Side-chain swaps in a minibinder designed against YbeY

The target is YbeY, an rRNA maturation RNase from Hyphomicrobiales. The site spans a set of strands carrying both acidic and hydrophobic side chains, an adjoining helix with exposed nonpolar surface, and nearby loops. All structures and outcomes described here are computed, and none has been measured.

Target sequence: MIEIDLSRLSTLWPSHTELSAFCNMLLTPISTSLIYYYPNWETIQSELSLVFTDNEHITKLNSNWRGVDKATNVLSFPAYDLKIGEAPSPILGDIIFAFETIKEQAITQHKPFEHHLSHLFIHGFLHLLGFDHETEEQSDKMEPLECEILAKLHIPNPYILPENA

Starting binder, 86 residues: MSMTPEAFAVRARIILRRRLRRLRRNGSTGGGALERALNSDDPEKKAKARSVAEFLLKQKGFTDRQVRALLEGDREVLKELWEELQ

This is the structural model for those sequences.
């Protein structure tokens, strides 16, 4: 059981109740697809912290954490330095979302906001489990899993490059 | 925040157990990048990680005093906070 602890710091986002329902809905296809790497996923008990904020707050975090004085769409802070397959108990970590950057990216990429947010949630969640995309070998594990989860949500593959627009 | 006092107490105990365990082992074991930065020998890196950790802990509903105890407390301070939250 993954328990979500959600903080909404900006009124740009839907209500706390709506965000919680959305995020909990995403946990089902994530859990189903993770059984390959985690055969006993149903027995895992952990906490996931989510912060839904804005460009102003995430810029401060990004400056302090990465030394980059600009907004980004998502920051994640794993509680443990996990390898894929290790149980993520008792705490997964924190994922921080910035509304304006996510909205701008969704518009630029010609996709619904909800589809882009779903991908970023899944992406951040897999990072907390130790998945990565810094090398081709790492991407060969993470990207297909993301696409599998998104397909269960009827969301198109985000890694297919659009033709000349 | 929508956290009940009981839910807060449970989460604080989990965080405290992690902190106390690390103190016994004389360092961080298996912790994430933020936790490693909090224990860095580089004062600037440590201070910046502290700012991030304070932000994240406050979003979990901890008071300023509790945040200071969690980040700065020695074994005795952390044990006192643990007992307070029972």
């Amino acid at each position: 059981m993954i328990e979500i602890d959600l903080s909404r710091l900006s009124t740009l986002w839907p209500s706390h109740t709506e965000l919680s329902a959305f995020c909990n809905m995403l946990l089902t296809p994530i859990s189903t697809s993770l059984i390959y790497y985690y055969p006993n996923w149903e027995t895992i008990q952990s906490e996931l912290s989510l912060v839904f904020t804005d460009n102003e707050h995430i810029t401060k975090l990004n400056s302090n954490w990465r030394g980059v004085d600009k907004a980004t769409n998502v920051l994640s802070f794993p509680a443990y330095d996990l390898k894929i397959g290790e149980a993520p108990s008792p705490i997964l970590g924190d994922i921080i979302f910035a509304f304006e950057t996510i909205k701008e990216q969704a518009i630029t990429q010609h996709k619904p906001f909800e589809h882009h947010l779903s991908h970023l949630f899944i992406h951040g969640f897999l990072h907390l489990l130790g998945f990565d995309h810094e090398t081709e070998e790492q991407s060969d594990k993470m990207e297909p899993l993301e696409c599998e989860i998104l397909a269960k949500l009827h969301i198109p593959n985000p890694y297919i490059l659009p033709e000349n627009a | 925040m929508s956290m009940t006092p009981e839910a807060f107490a449970v989460r604080a105990r989990i965080i405290l157990r992690r902190r106390l365990r690390r103190l016994r082992r004389n360092g961080s074991t298996g912790g994430g990048a933020l936790e490693r930065a909090l224990n860095s020998d580089d004062p600037e890196k440590k201070a910046k990680a502290r700012s991030v950790a304070e932000f994240l802990l406050k979003q979990k509903g901890f008071t300023d005093r509790q945040v200071r105890a969690l980040l700065e407390g020695d074994r005795e301070v952390l044990k006192e906070l643990w007992e307070e939250l029972q």

The binder meets the site with three helices and its loops. Each trial makes swaps in the template, the best design so far, and is compared with it. The starting binder is the first template.

Trial 1 is S51T/V52Q, and all told the variant is predicted to bind much more weakly. In helix 3 of the template, S51 only grazes target N64, while V52 nestles against target L61, N64 and F77. The variant has no reliable pose. A longer, polar glutamine probably suits this largely hydrophobic patch poorly, although the threonine may contribute.

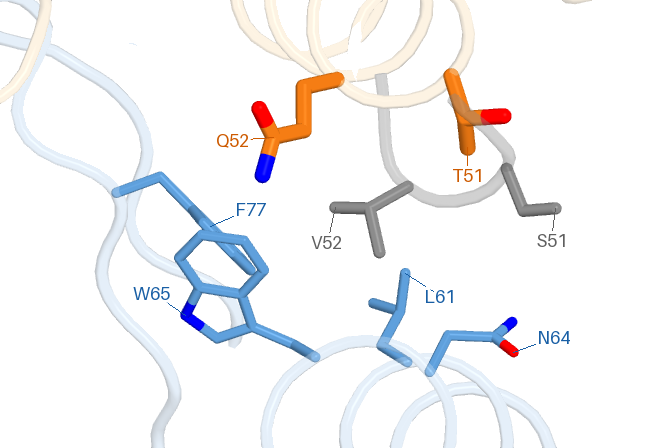
V52Q and S51T laid onto the template's pose near target L61, N64, W65 and F77, with old side chains gray, new ones orange and target residues blue. The close-ups each come from a single predicted structure, whose polar contacts are dashed; only those that persist from model to model count as bonds in the text.

In trial 2 the binder acquires S2M/R11E/G32E, and the modelled complex is far less stable. Binder S2 hardly reaches target H16, but R11 in helix 1 forms salt bridges with target D5 and E47, and loop residue G32 makes a backbone hydrogen bond with target A79. No dependable pose emerges. Glutamate at 11 would face like charges, and at 32 it could crowd the backbone pairing.

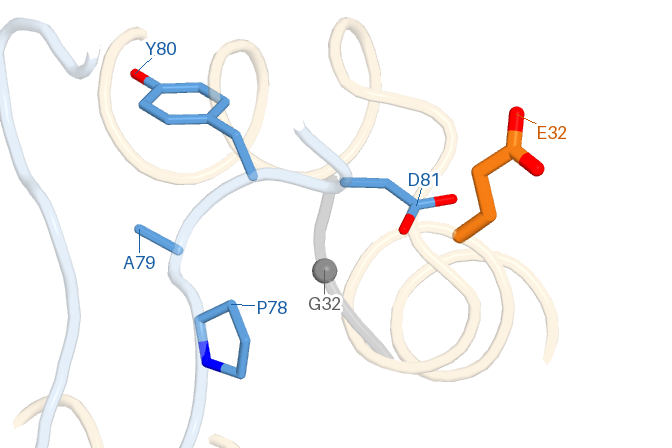
G32E laid onto the template's pose beside target P78, A79, Y80 and D81.

Trial 3, G32A/V52T, is predicted to destabilize the complex greatly. The variant cannot be placed with confidence, though both swaps are small. Alanine restricts the backbone that pairs with target A79, and threonine keeps valine's shape but brings a hydroxyl toward target L61 and F77. Either could be responsible.

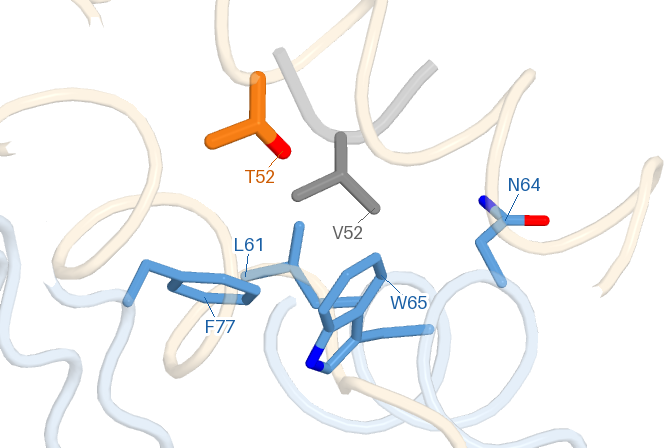
V52T laid onto the template's pose near target L61, N64, W65 and F77.

Trial 4 is G31V/K48Y/L56H, and this variant is expected to bind much more weakly. In the template, G31 skims the target loop from A79 to D81, and in helix 3, K48 rests on target N64 and L56 on target F77, D94 and I96. The variant's pose is uncertain. A polar histidine in leucine's mostly nonpolar seat is one plausible cause among these swaps.

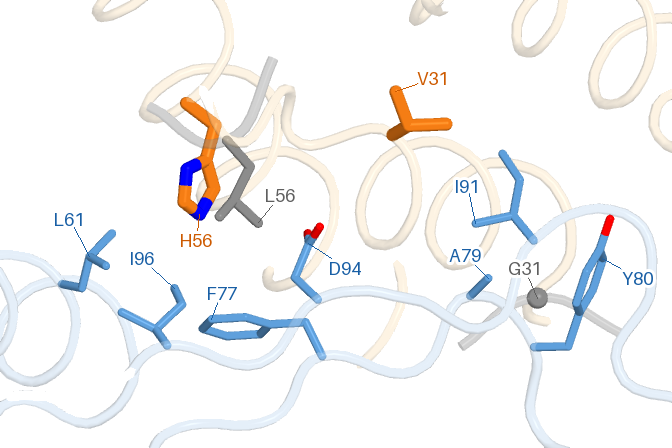
L56H and G31V with target L61, F77, A79, Y80, I91, D94 and I96.

With M3R/V10K/I14A in trial 5, the computed complex is more stable. Binder M3, in the N-terminal loop, only brushes target D5, whereas arginine hydrogen-bonds to target S7 and the backbone of L6. In helix 1, V10 has no lasting contact, but lysine forms a salt bridge with target E3. Shortening I14 keeps its contact with target I91 and gives up P90. Hydrogen bonds from binder G30 to target D81 and binder K60 to target S49 also disappear. Long, positive side chains appear to suit this acidic strand, though no swap is isolated. The variant becomes the template.

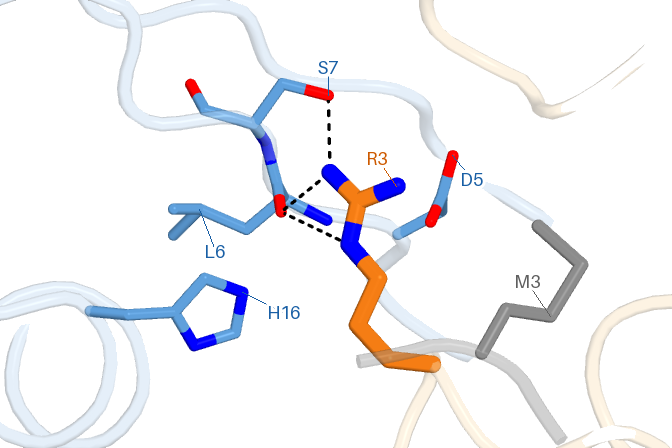
M3R with target D5, L6, S7 and H16.

Trial 6, A37E/L56W, is predicted to be strongly destabilizing. Binder A37, in helix 2, lies against target W65, and L56 fits against target F77, D94 and I96. The variant finds no convincing pose. A charge against the target's tryptophan ring is likely unfavorable, and a tryptophan at 56 may be too bulky.

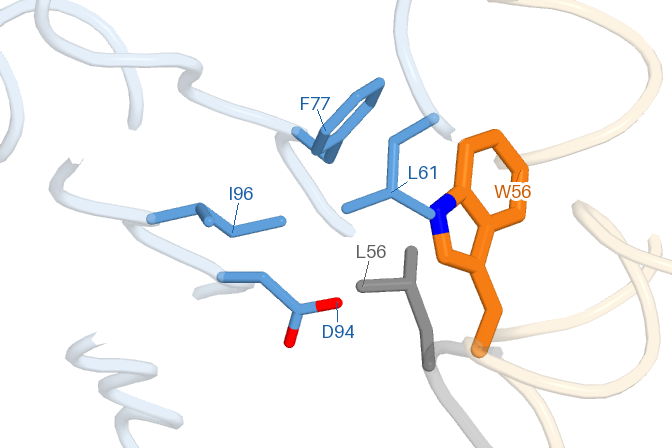
L56W with target L61, F77, D94 and I96.

Trial 7 is R3A/K48P, and overall the variant is predicted to bind more weakly. Alanine loses the hydrogen bonds from binder R3 to target L6 and S7. Proline still touches target N64, but binder S51 and V52 lose their contacts with that residue, perhaps because proline distorts helix 3. The G30 and K60 hydrogen bonds return and binder L34 gains contact with target F77, evidently without making up the difference.

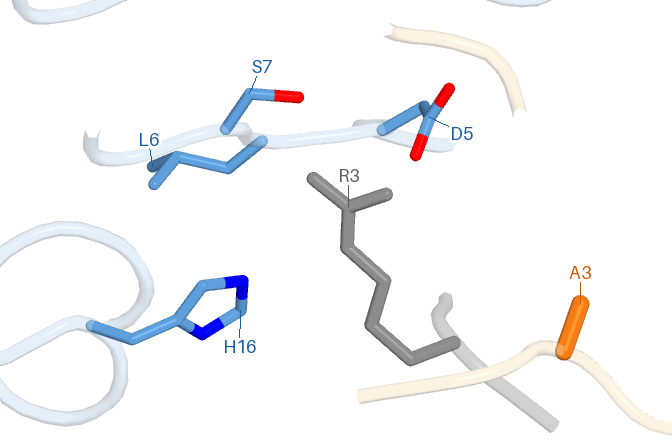
R3A with target D5, L6, S7 and H16.

When the binder acquires R36L/Q59N in trial 8, the modelled complex is much less stable. In the template, R36 in helix 2 forms a salt bridge with target D81, while Q59 in helix 3 lies against target L9 and V51 and has a backbone hydrogen bond with S7. The variant has no trustworthy pose. Leucine cannot keep the salt bridge, and the shorter asparagine may lose nonpolar contact.

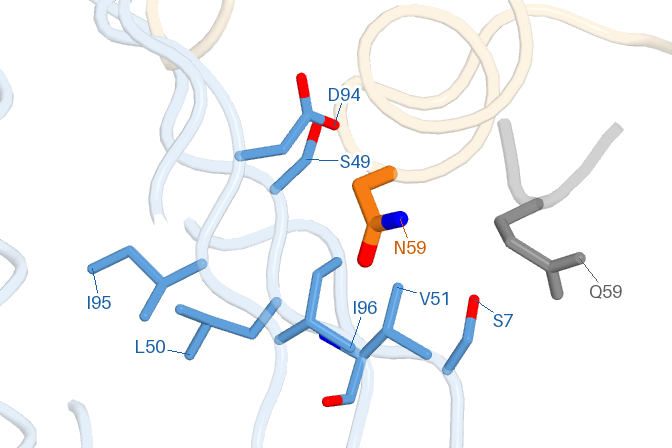
Q59N laid onto the template's pose near target S7, S49, L50, V51, D94, I95 and I96.

The predicted outcome of trial 9, R3I/A33L, is a large destabilization. Again the pose is unresolved. Isoleucine cannot supply arginine's side-chain hydrogen bonds to the target strand. Binder A33, in helix 2, already touches target W65, so leucine may push the helix away.

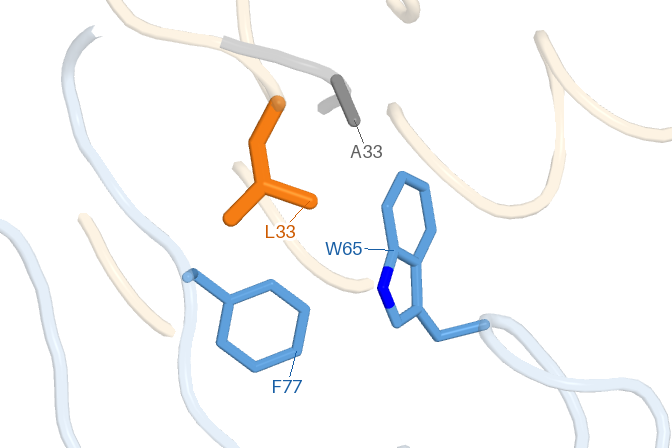
A33L laid onto the template's pose beside target W65 and F77.

Trial 10 is R22A/K48R, and all told the variant is predicted to bind more strongly. Position 22 in helix 1 has no persistent target contact before or after, and R48 rests on target N64 as lysine does. Elsewhere, binder G30 regains its backbone bond with target D81, binder L34 meets target F77, and binder V52 reaches target W65, while K10 loses its salt bridge with target E3. The binder may settle better, but the contacts at the swapped positions do not explain the gain. This variant becomes the template.

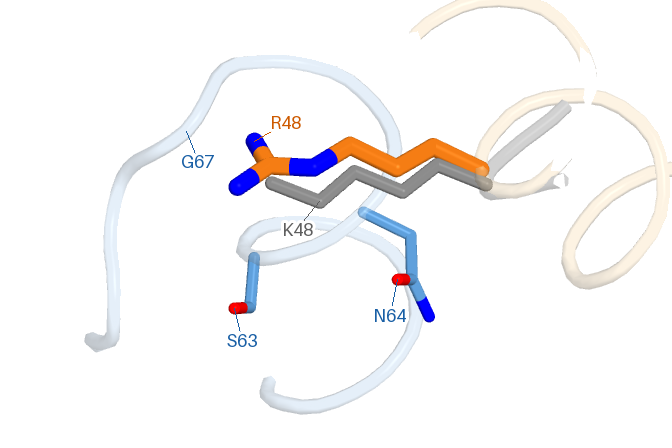
K48R with target S63, N64 and G67.

With R3M/R36K in trial 11, the complex is expected to be far less stable. In this template, R3 has a salt bridge with target D5 as well as its hydrogen bonds to L6 and S7, and methionine leaves only a glancing touch on D5. Binder S2 also loses its hold on target I4 and D5, and binder A14 leaves target P90, though K60 regains target S49. Since K36 keeps the salt bridge with target D81, the loss of R3 is the likelier cause.

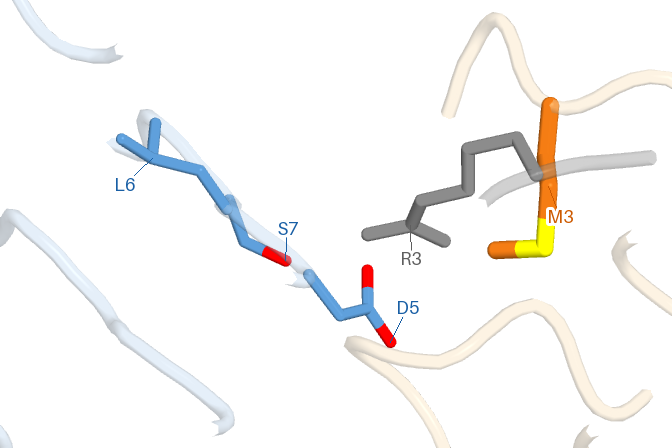
R3M with target D5, L6 and S7.

Trial 12, S2E/G31Y/Q59A, sharply destabilizes the computed complex. Binder S2 hydrogen-bonds to the backbone of target I4 and touches D5, whereas glutamate makes no regular contact, possibly repelled by the acidic strand. A59 keeps the contacts with target S7 and V51 but loses L9. The pose shifts, and Y31 makes a backbone bond with target A79 while binder K60 bonds to target D5, S7 and S49. These gains apparently do not offset the losses, which include binder R3's links to target D5 and L6 and R11's packing against target E47.

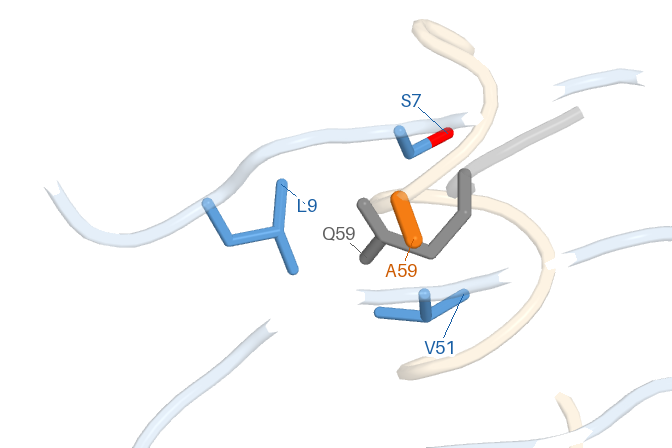
Q59A with target S7, L9 and V51.

Trial 13 is G32Q/R48N, and the variant is predicted to bind much more weakly. It has no reliable pose. Asparagine shortens the side chain that reaches target N64, and glutamine replaces the glycine paired with target A79. Glutamate, alanine and glutamine at 32 all accompany a lost pose, which suggests a need for glycine, although each comes with other swaps.

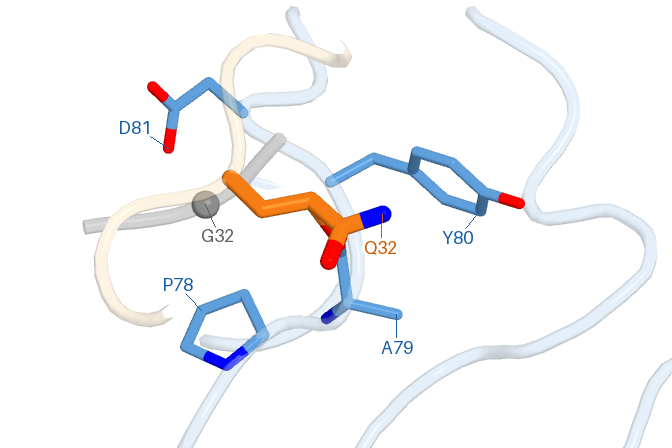
G32Q with target P78, A79, Y80 and D81.

Given S2R/K10H in trial 14, the modelled complex is less stable. Arginine loses serine's contacts with target I4 and D5, and neighboring binder R3 loses its bond to the backbone of target L6. Neither lysine nor histidine at 10 holds a consistent contact here. The cost may lie in a loosened N-terminal loop.

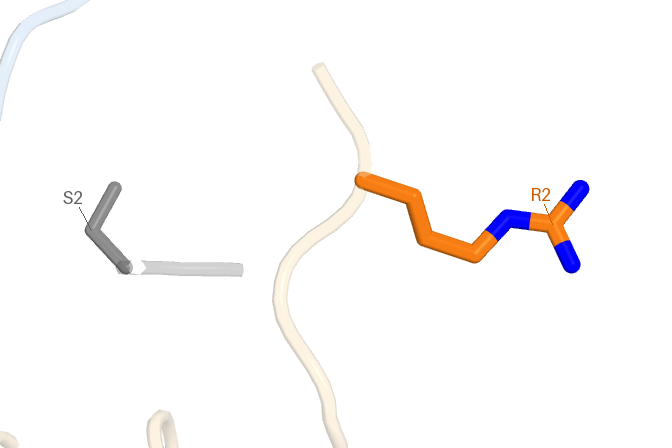
S2R, with the old binder laid onto the new pose and no target residue close enough to be drawn.

Trial 15, R11H/R18Y, is predicted to stabilize the complex. Histidine gives up the salt bridges with target D5 and E47 but still lies against both, and hydrogen-bonds to target E47 and S49. Further along helix 1, tyrosine preserves arginine's hydrogen bond to the backbone of target A79 and its contacts with A79 and Y80, and adds I91. Binder K10 recovers its salt bridge with target E3 and A14 meets target E47, while S2 loses target I4 and D5 and R3 loses L6. A compact polar ring at 11 and an aromatic ring at 18 may fit better, though their shares cannot be separated. Both swaps are kept.

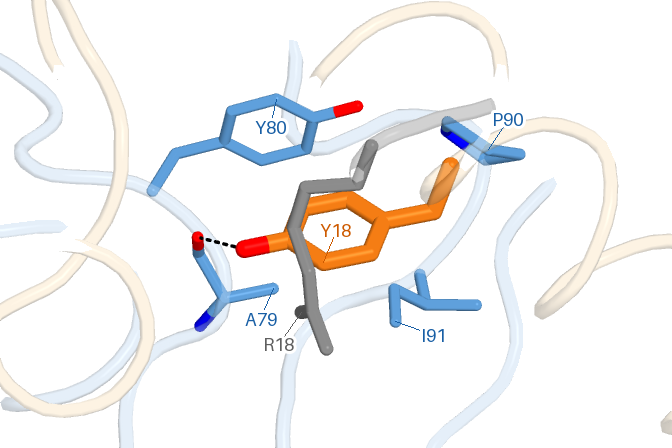
R18Y with target A79, Y80, P90 and I91.

The best design overall is that of trial 15, carrying M3R/V10K/R11H/I14A/R18Y/R22A/K48R. It is predicted to bind far more strongly than the start, with a confidently modelled interface.

Final binder: MSRTPEAFAKHARAILRYRLRALRRNGSTGGGALERALNSDDPEKKARARSVAEFLLKQKGFTDRQVRALLEGDREVLKELWEELQ

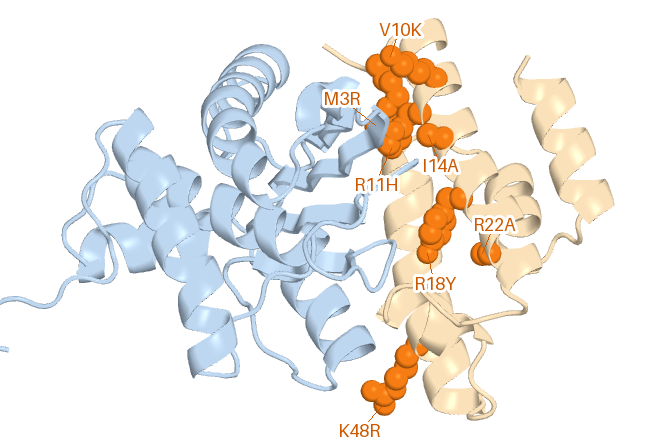
The whole final complex, with the target pale blue, the binder pale orange and side chains that differ from the start as orange spheres.

Because every trial combines swaps, the preferences of single positions remain inferences. Along the target's acidic strands, the predictions favor arginine at binder position 3 for D5 and S7, lysine at 10 for E3, and a hydrogen-bonding histidine at 11 for E47 and S49. Against the target loops, they favor tyrosine at 18 beside Y80 and I91, glycines at 30 and 32 for backbone pairing with D81 and A79, and a positive side chain at 36 for D81.

The hydrophobic part of the predicted interface rests on small alanines at binder positions 33 and 37 against target W65, and on binder L34, V52, F55 and L56 over the surface formed by target L9, L61, W65, F77 and I96. Binder Q59 and K60 border it, reaching target V51 and D94 respectively. The predictions argue against acidic residues facing the acidic strands, losing arginine at 3, replacing the glycines at 31 and 32, and adding polarity or bulk at 33, 37, 52 and 56.